# Swapping side chains on a nanobody against a rotifer caspase domain

A phenylalanine sits on a strand of this target, with a helix nearby, and a nanobody reaches across both. The target is a caspase family p20 domain-containing protein from Rotaria magnacalcarata. Every structure and binding effect here comes from computer models of the interface, not from measurement.

Target sequence: MTSATLRSKKRALVIGIDQYVDKASTLQTCVADAIDLGKALREIKFEISQETNCSYTRFKEMTDNFMRTIQNGDFIVFYFAGHGLQSDDKNYLLSSDYC

Starting nanobody: QVQLVESGGGLVQAGGSLRLSCAASERIENALFVGWFRQAPGKEREFVAAIMQNYDYIDYADSVKGRFTISRDNNKNTISLQMNSLKPEDTAVYYCAALFLPSRRSGGFGTLHWGQGTQVTVSS

Computed backbone of the complex, before any changes:
Amino acid sequence: MTSATLRSKKRALVIGIDQYVDKASTLQTCVADAIDLGKALREIKFEISQETNCSYTRFKEMTDNFMRTIQNGDFIVFYFAGHGLQSDDKNYLLSSDYC
Amino acid sequence: QVQLVESGGGLVQAGGSLRLSCAASERIENALFVGWFRQAPGKEREFVAAIMQNYDYIDYADSVKGRFTISRDNNKNTISLQMNSLKPEDTAVYYCAALFLPSRRSGGFGTLHWGQGTQVTVSS
């Protein structure tokens, strides 16, 4: 048995974005869905990082920290609800301040 | 089923170089990040380097900056780690990792995948 296996954590990053600079891009349920998922995961003892309607800078900060701290054996949930953009087979997740 | 397969590990003297490669069974441009982690005996896994795809930038652990270079080849669907000026403290199992998005548009769960690891041993 390794130390990482004995100390495994349940960790989640949960992001929902309904509000965008372009008002025509407004969504209805993404924030609510993220909040509901966060509540459900907290009930089963996940350590939750959650953000709603976050800017590019905050989105980057949260995803960077999440990536850099993953440990062997962690049970990881990443959830995003919001707009994406596909360009030449590459998918981008859009923050609230995308123009 | 996503698979990541590392290669290129081995034994090298301090000051030497190695190049690790990771072949992916799914398009790596569909990942939020692709990168490398390492675990030395008796230590916790630590971050080494990653390409953060949503922001088009590369991040390195301080301990490897200037010595290691991460790159990707979308045509071969591989991620590589060029390791120069190797030190005994770089001795570890190196793991390729990627967090793939399940949808081409957005919305839903990402899936984190790890390779099996490749041993790098740096002798003094």
């Amino acid at each position: 048995m390794t130390s990482a296996t004995l100390r495994s954590k349940k960790r989640a990053l949960v992001i929902g974005i309904d509000q965008y600079v372009d008002k025509a891009s407004t969504l209805q349920t993404c924030v609510a869905d993220a909040i509901d998922l966060g509540k459900a995961l907290r009930e089963i003892k996940f350590e939750i990082s959650q953000e709603t309607n976050c800017s590019y800078t905050r989105f980057k900060e949260m995803t960077d920290n999440f990536m850099r701290t993953i440990q062997n054996g962690d049970f990881i949930v990443f959830y995003f609800a919001g707009h994406g953009l596909q360009s030449d087979d590459k998918n981008y997740l859009l923050s609230s301040d995308y123009c | 089923q996503v698979q990541l397969v590392e290669s290129g590990g081995g034994l090298v003297q301090a000051g030497g170089s190695l190049r690790l490669s990771c072949a992916a069974s799914e398009r790596i441009e569909n990942a939020l990040f692709v990168g490398w982690f390492r675990q030395a005996p008796g230590k916790e896994r630590e971050f080494v380097a990653a390409i953060m795809q949503n922001y088009d930038y590369i991040d390195y652990a301080d301990s490897v900056k200037g010595r290691f270079t991460i790159s990707r080849d979308n045509n071969k669907n591989t991620i590589s780690l060029q390791m120069n000026s190797l030190k005994p403290e770089d001795t570890a199992v190196y793991y390729c990792a990627a967090l793939f998005l399940p949808s081409r548009r957005s919305g839903g769960f990402g899936t984190l995948h790890w390779g099996q690891g490749t041993q790098v041993t740096v002798s003094s």

Numbering runs sequentially along each chain, without an antibody scheme. Each design makes one swap in the binder and is compared with the parent sequence, the best one so far.

## The helix and the rim of the site

A colleague suspects that D59Y weakens binding. Is that so?

Result: Yes, predicted binding is far weaker. The binder's D59, in CDR2, forms a salt bridge with R68 on the target helix. Tyrosine brings bulk without the charge, and the variant finds no reliable pose, suggesting that the acid matters.

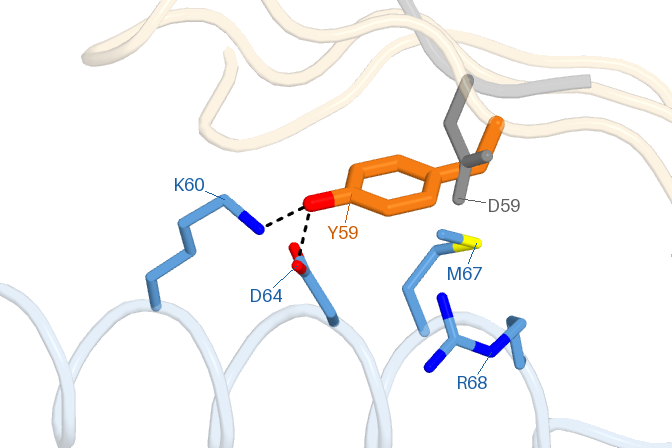
D59Y near target K60, D64, M67 and R68, with the old side chain gray, the new one orange and target residues blue. Dashes in these pictures mark polar contacts in a single prediction; the text counts only contacts that most of the models share.

What happens if we go with R104K?

Result: Predicted binding is roughly unchanged. This CDR3 arginine only grazes target Q86 and N91, and lysine keeps no lasting contact. A salt bridge from binder E44 to target R7 also disappears, at no evident cost.

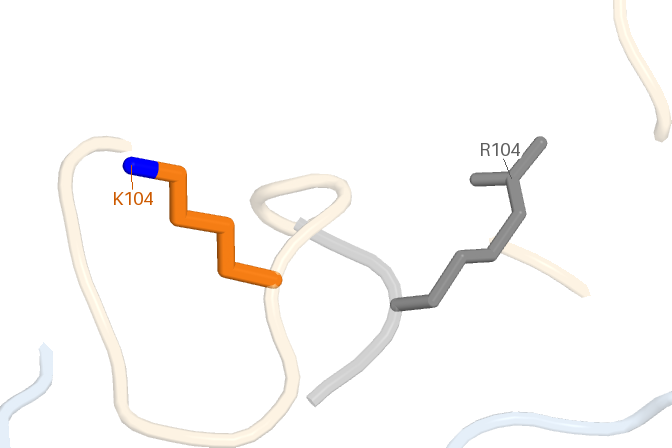
R104K, with the old binder laid onto the new pose and no target residue close enough to draw.

Tighter or looser after F33M?

Result: Looser, the models predict. The binder's F33, in CDR1, rests against target M67 and I70, whereas the methionine variant cannot be placed with confidence. Both side chains are hydrophobic, so the ring's rigid shape may be what counts.

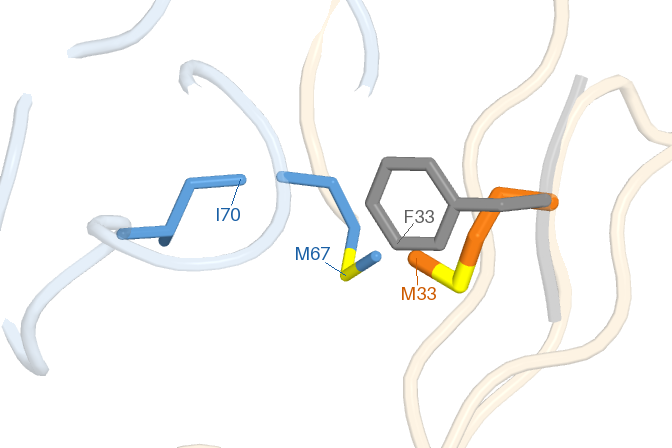
F33M laid onto the earlier design's pose, beside target M67 and I70.

## The CDR2 surface

Does Y57S improve the fit?

Result: Yes, predicted binding improves. The tyrosine lies against target K60 and hydrogen-bonds to target D64, while serine merely brushes K60. Binder R27 also loses its salt bridge to target D89. Lost contacts do not explain a gain, though a smaller residue might let the loop settle. Y57S joins the parent sequence.

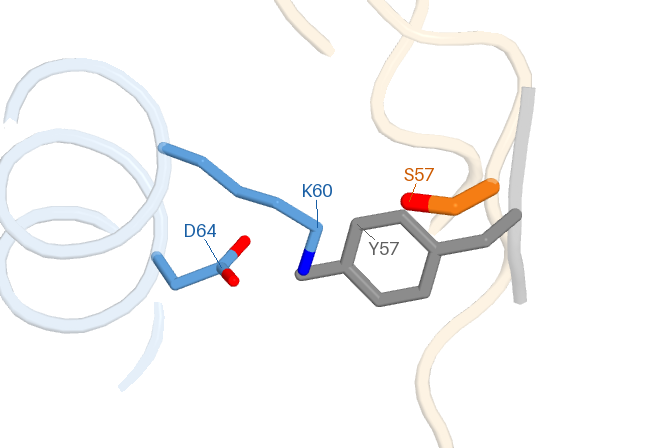
Y57S beside target K60 and D64.

Is my colleague right to expect poorer binding from A50S?

Result: Yes, the prediction is weaker. The binder's alanine touches target M67, and serine does not hold that contact. Binder S57 gains a hydrogen bond to target K60, but binder F33, M52 and Y55 each lose some packing. A hydroxyl probably suits this greasy spot poorly.

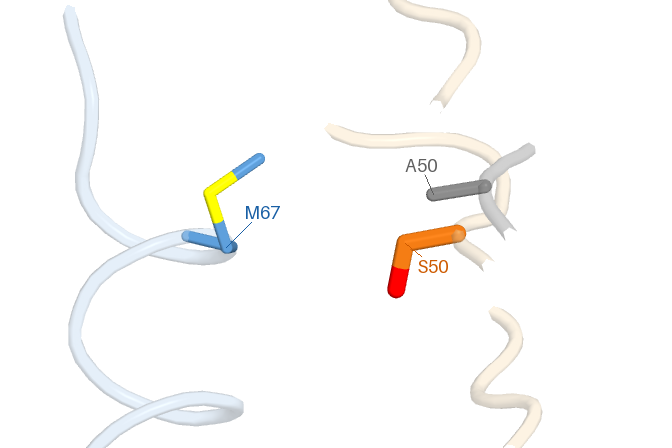
A50S next to target M67.

What does D56Q do?

Result: Predicted binding gets weaker. The binder's aspartate makes a salt bridge with target K90 and a hydrogen bond with target Y92. Neutral glutamine keeps only the hydrogen bond, which points to the charge as useful. Binder R45 and M52 also lose contacts with target N72 and M67, respectively.

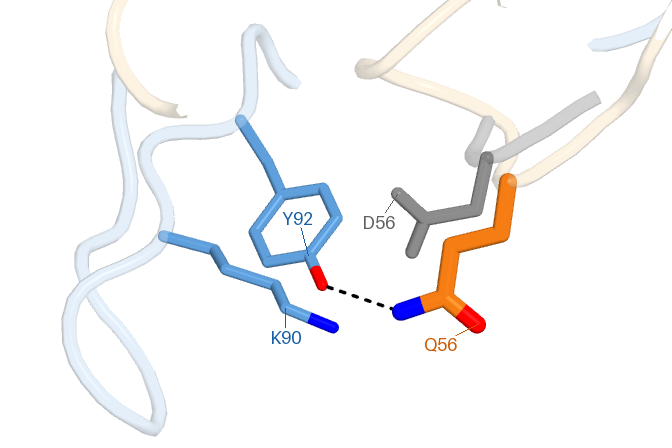
D56Q with target K90 and Y92.

Is the grip tighter or looser with D56G?

Result: Looser, by prediction. Glycine gives up both target K90 and Y92, and binder F33, M52 and Y55 shed contacts too. Both replacements at this position remove the negative charge, a plausible shared cause.

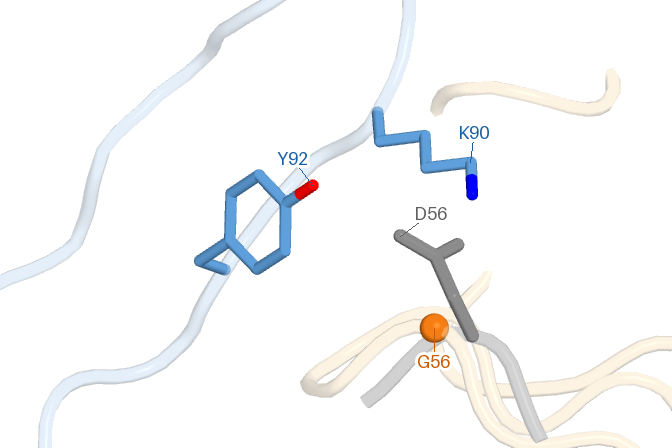
D56G with target K90 and Y92.

Does N54M make a better match?

Result: No, computed binding is about the same. The binder's asparagine lies against target Y92 and L93 and hydrogen-bonds to the L93 backbone. Methionine trades that bond for added packing against target F59, apparently an even exchange.

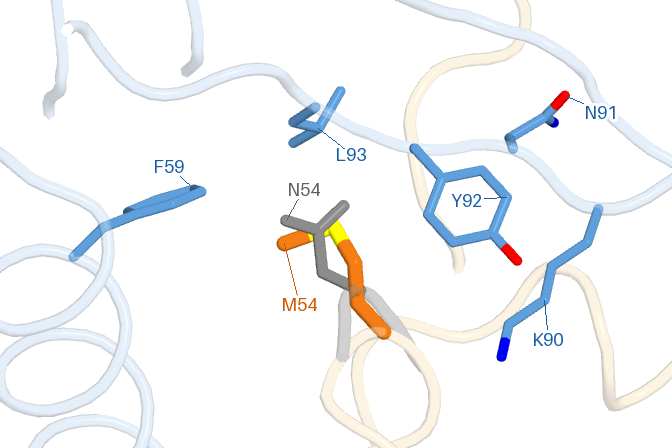
N54M among target F59, K90, N91, Y92 and L93.

My colleague thinks S57N binds less well. Do the models agree?

Result: Yes, predicted binding is far weaker. Where serine hardly reaches target K60, asparagine packs against it and hydrogen-bonds to target D64, while binder Y55 loses its bond to target T63. The original tyrosine made the same two contacts and also trails serine. Reaching toward the helix here may unsettle the loop, though the contacts don't explain so large a drop.

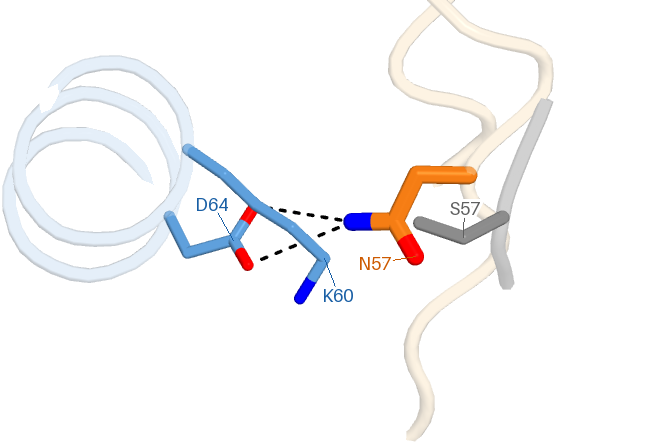
S57N beside target K60 and D64.

## CDR3 and the neighboring loops

What happens with G110K?

Result: Predicted binding gets much weaker. This CDR3 glycine pairs backbone to backbone with target F78, as neighboring strands do in a sheet. With lysine, no convincing pose emerges. The close pairing probably leaves little room for a long, charged side chain.

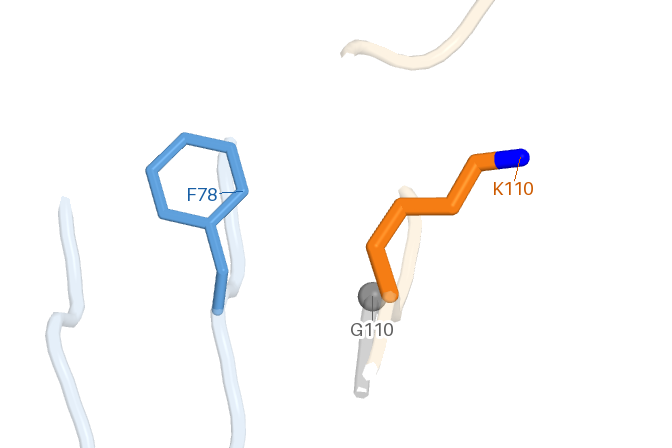
G110K at target F78.

Tighter or looser after R105Y?

Result: Neither, in the models. The binder's arginine uses its backbone to hydrogen-bond with the backbone of target G84. Tyrosine leans on G84 instead, and the two arrangements seem to serve equally well.

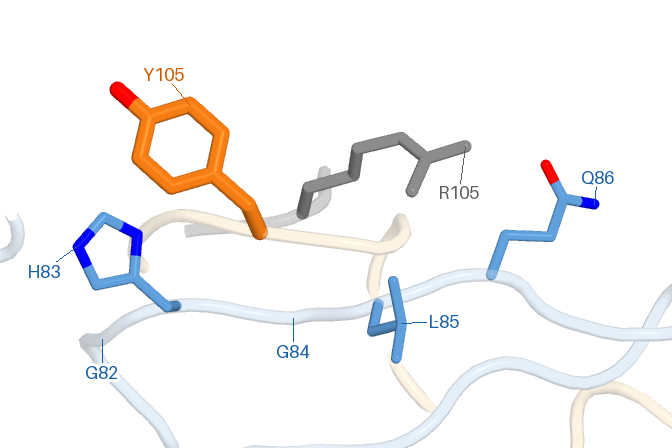
R105Y near target G82 through Q86.

Does R105G improve complementarity?

Result: No, predicted binding hardly moves. Glycine loses the bond to target G84 and holds no other contact. With three such different residues comparable, this binder position seems to contribute little.

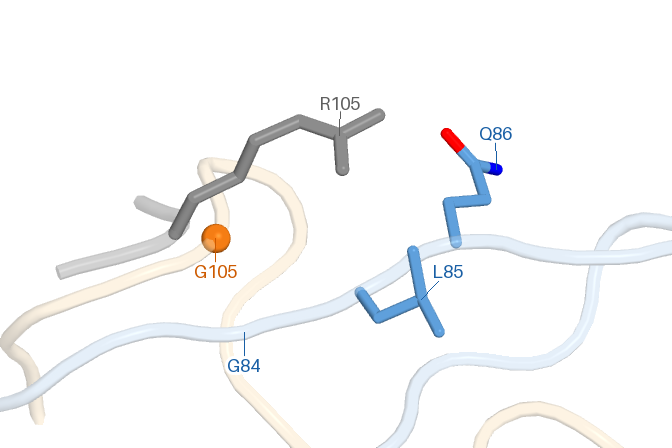
R105G near target G84, L85 and Q86.

Would R27S weaken binding, as a colleague believes?

Result: No, predicted binding is comparable. In the parent sequence, this CDR1 arginine only skims target D89, and serine lets go altogether. There appears to be little to lose.

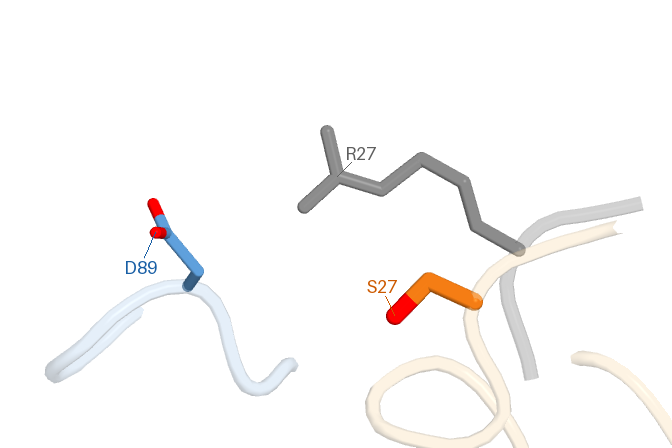
R27S near target D89.

## The helix face and the strand beside it

What follows from Y55G?

Result: Predicted binding falls sharply. This CDR2 tyrosine nestles against target Y56, F59 and K60, with hydrogen bonds to T63 and the K60 backbone. Glycine keeps none of this, and binder N54 and D56 lose their bonds to target L93 and K90. New contacts from binder N30 and L32 do not compensate, suggesting that the side chain anchors the loop.

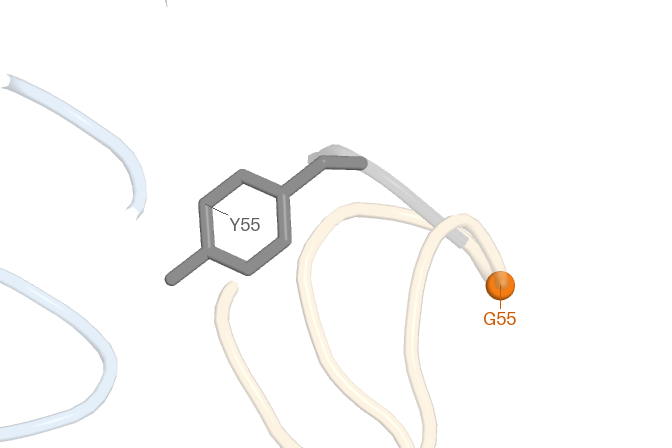
Y55G, with the old binder laid onto the new pose and no target residue close enough to draw.

Does L32Y tighten or loosen the hold?

Result: The predicted hold is far looser. This CDR1 leucine presses against target F78, and the tyrosine variant has no dependable pose. A longer ring with a polar tip may not fit between strand and helix.

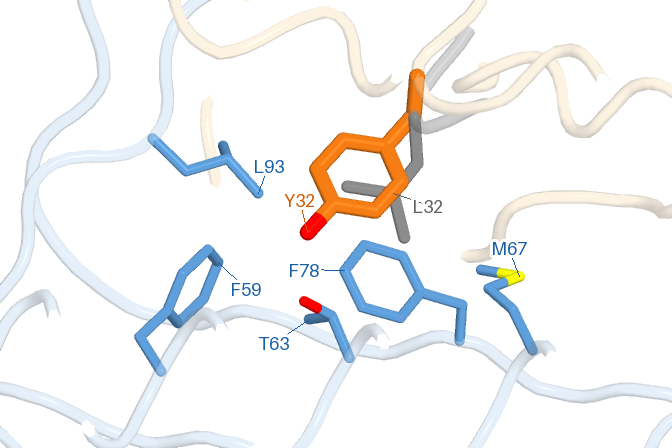
L32Y among target F59, T63, M67, F78 and L93.

Is the interface better matched with F109S?

Result: No, predicted binding is much worse. This CDR3 phenylalanine sits against target L37, V77 and Y79. Small, polar serine cannot cover such a hydrophobic patch, which likely explains why the models fail to settle on a pose.

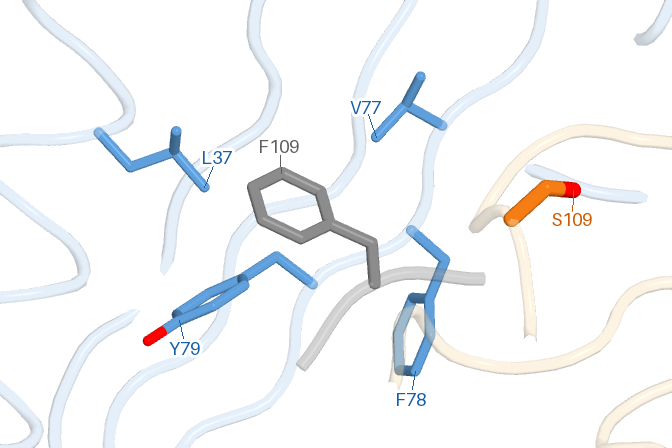
F109S laid onto the earlier design's pose, with target L37, V77, F78 and Y79.

A colleague expects G108W to bind more poorly. Does it?

Result: No, it is predicted to bind more strongly. The CDR3 glycine offers only a backbone hydrogen bond to target F80. Tryptophan keeps it and adds packing against target F80, G84 and L93, apparently filling open space. Binder L101 loses touch with target L93, and binder F109 with target L37, seemingly an affordable price. G108W joins the parent sequence.

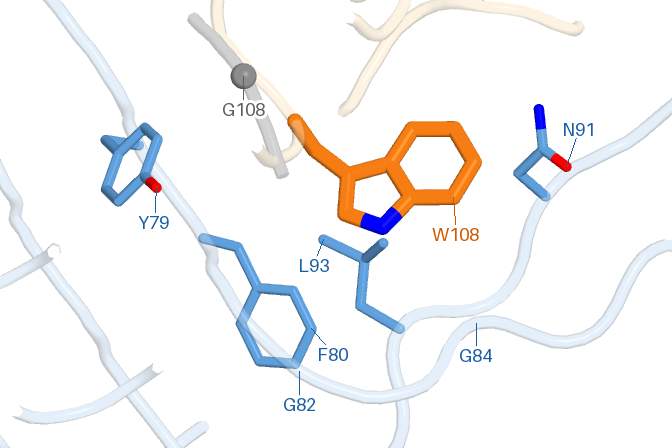
G108W among target Y79, F80, G82, G84, N91 and L93.

What happens if we go with Y55F?

Result: Predicted binding improves. Like the tyrosine, phenylalanine packs against target Y56, F59 and K60, and it adds packing on T63 and a hydrogen bond from its own backbone to Y56. Binder L32, M52 and D56 gain contacts, while binder Q53 and D59 each lose one. Taken with the glycine result, this suggests the site wants the ring and does better without the hydroxyl. Y55F is kept.

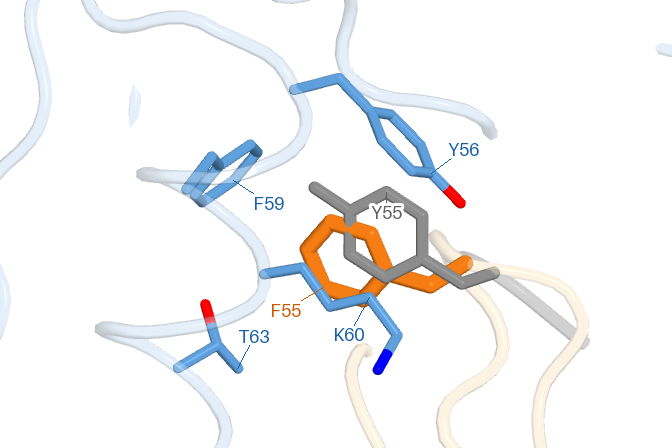
Y55F with target Y56, F59, K60 and T63.

## The assembled interface

The best design overall is Y55F+Y57S+G108W. It has a confidently modelled interface and is predicted to bind far better than the starting nanobody.

Final sequence: QVQLVESGGGLVQAGGSLRLSCAASERIENALFVGWFRQAPGKEREFVAAIMQNFDSIDYADSVKGRFTISRDNNKNTISLQMNSLKPEDTAVYYCAALFLPSRRSGWFGTLHWGQGTQVTVSS

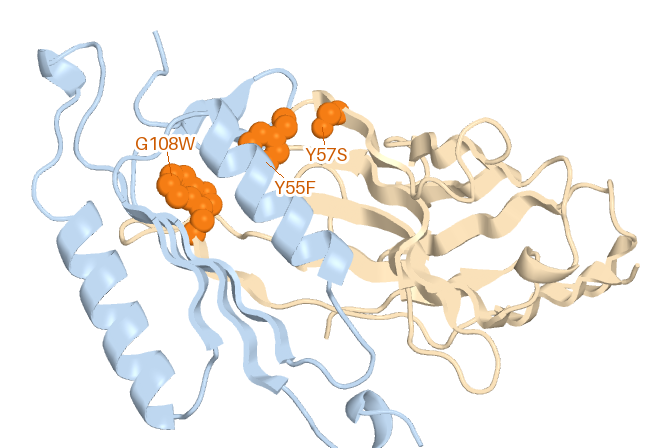
The final complex, with the target pale blue, the binder pale orange and the side chains that differ from the start as orange spheres.

## What this target wants

Along the target strand from I76 to F80, the predictions favor backbone pairing with CDR3, flanked by hydrophobic side chains. That means tryptophan at binder position 108, phenylalanine at 109, glycine at 110, and leucine at 32 against target F78.

On the helix, they favor phenylalanines at binder positions 33 and 55, alanine at 50 against target M67, and a small serine at 57. Aspartates at binder positions 56 and 59 supply charge partners for target K90 and R68. Binder positions 27, 54, 104 and 105 tolerate the swaps tried, with no predicted gain.

The predictions argue against neutralizing those aspartates, removing the rings at binder 33, 55 or 109, putting a hydroxyl at 50, or adding bulk at 32, 57 or 110. An extra hydrogen bond is not enough to make a swap worthwhile, as position 57 shows.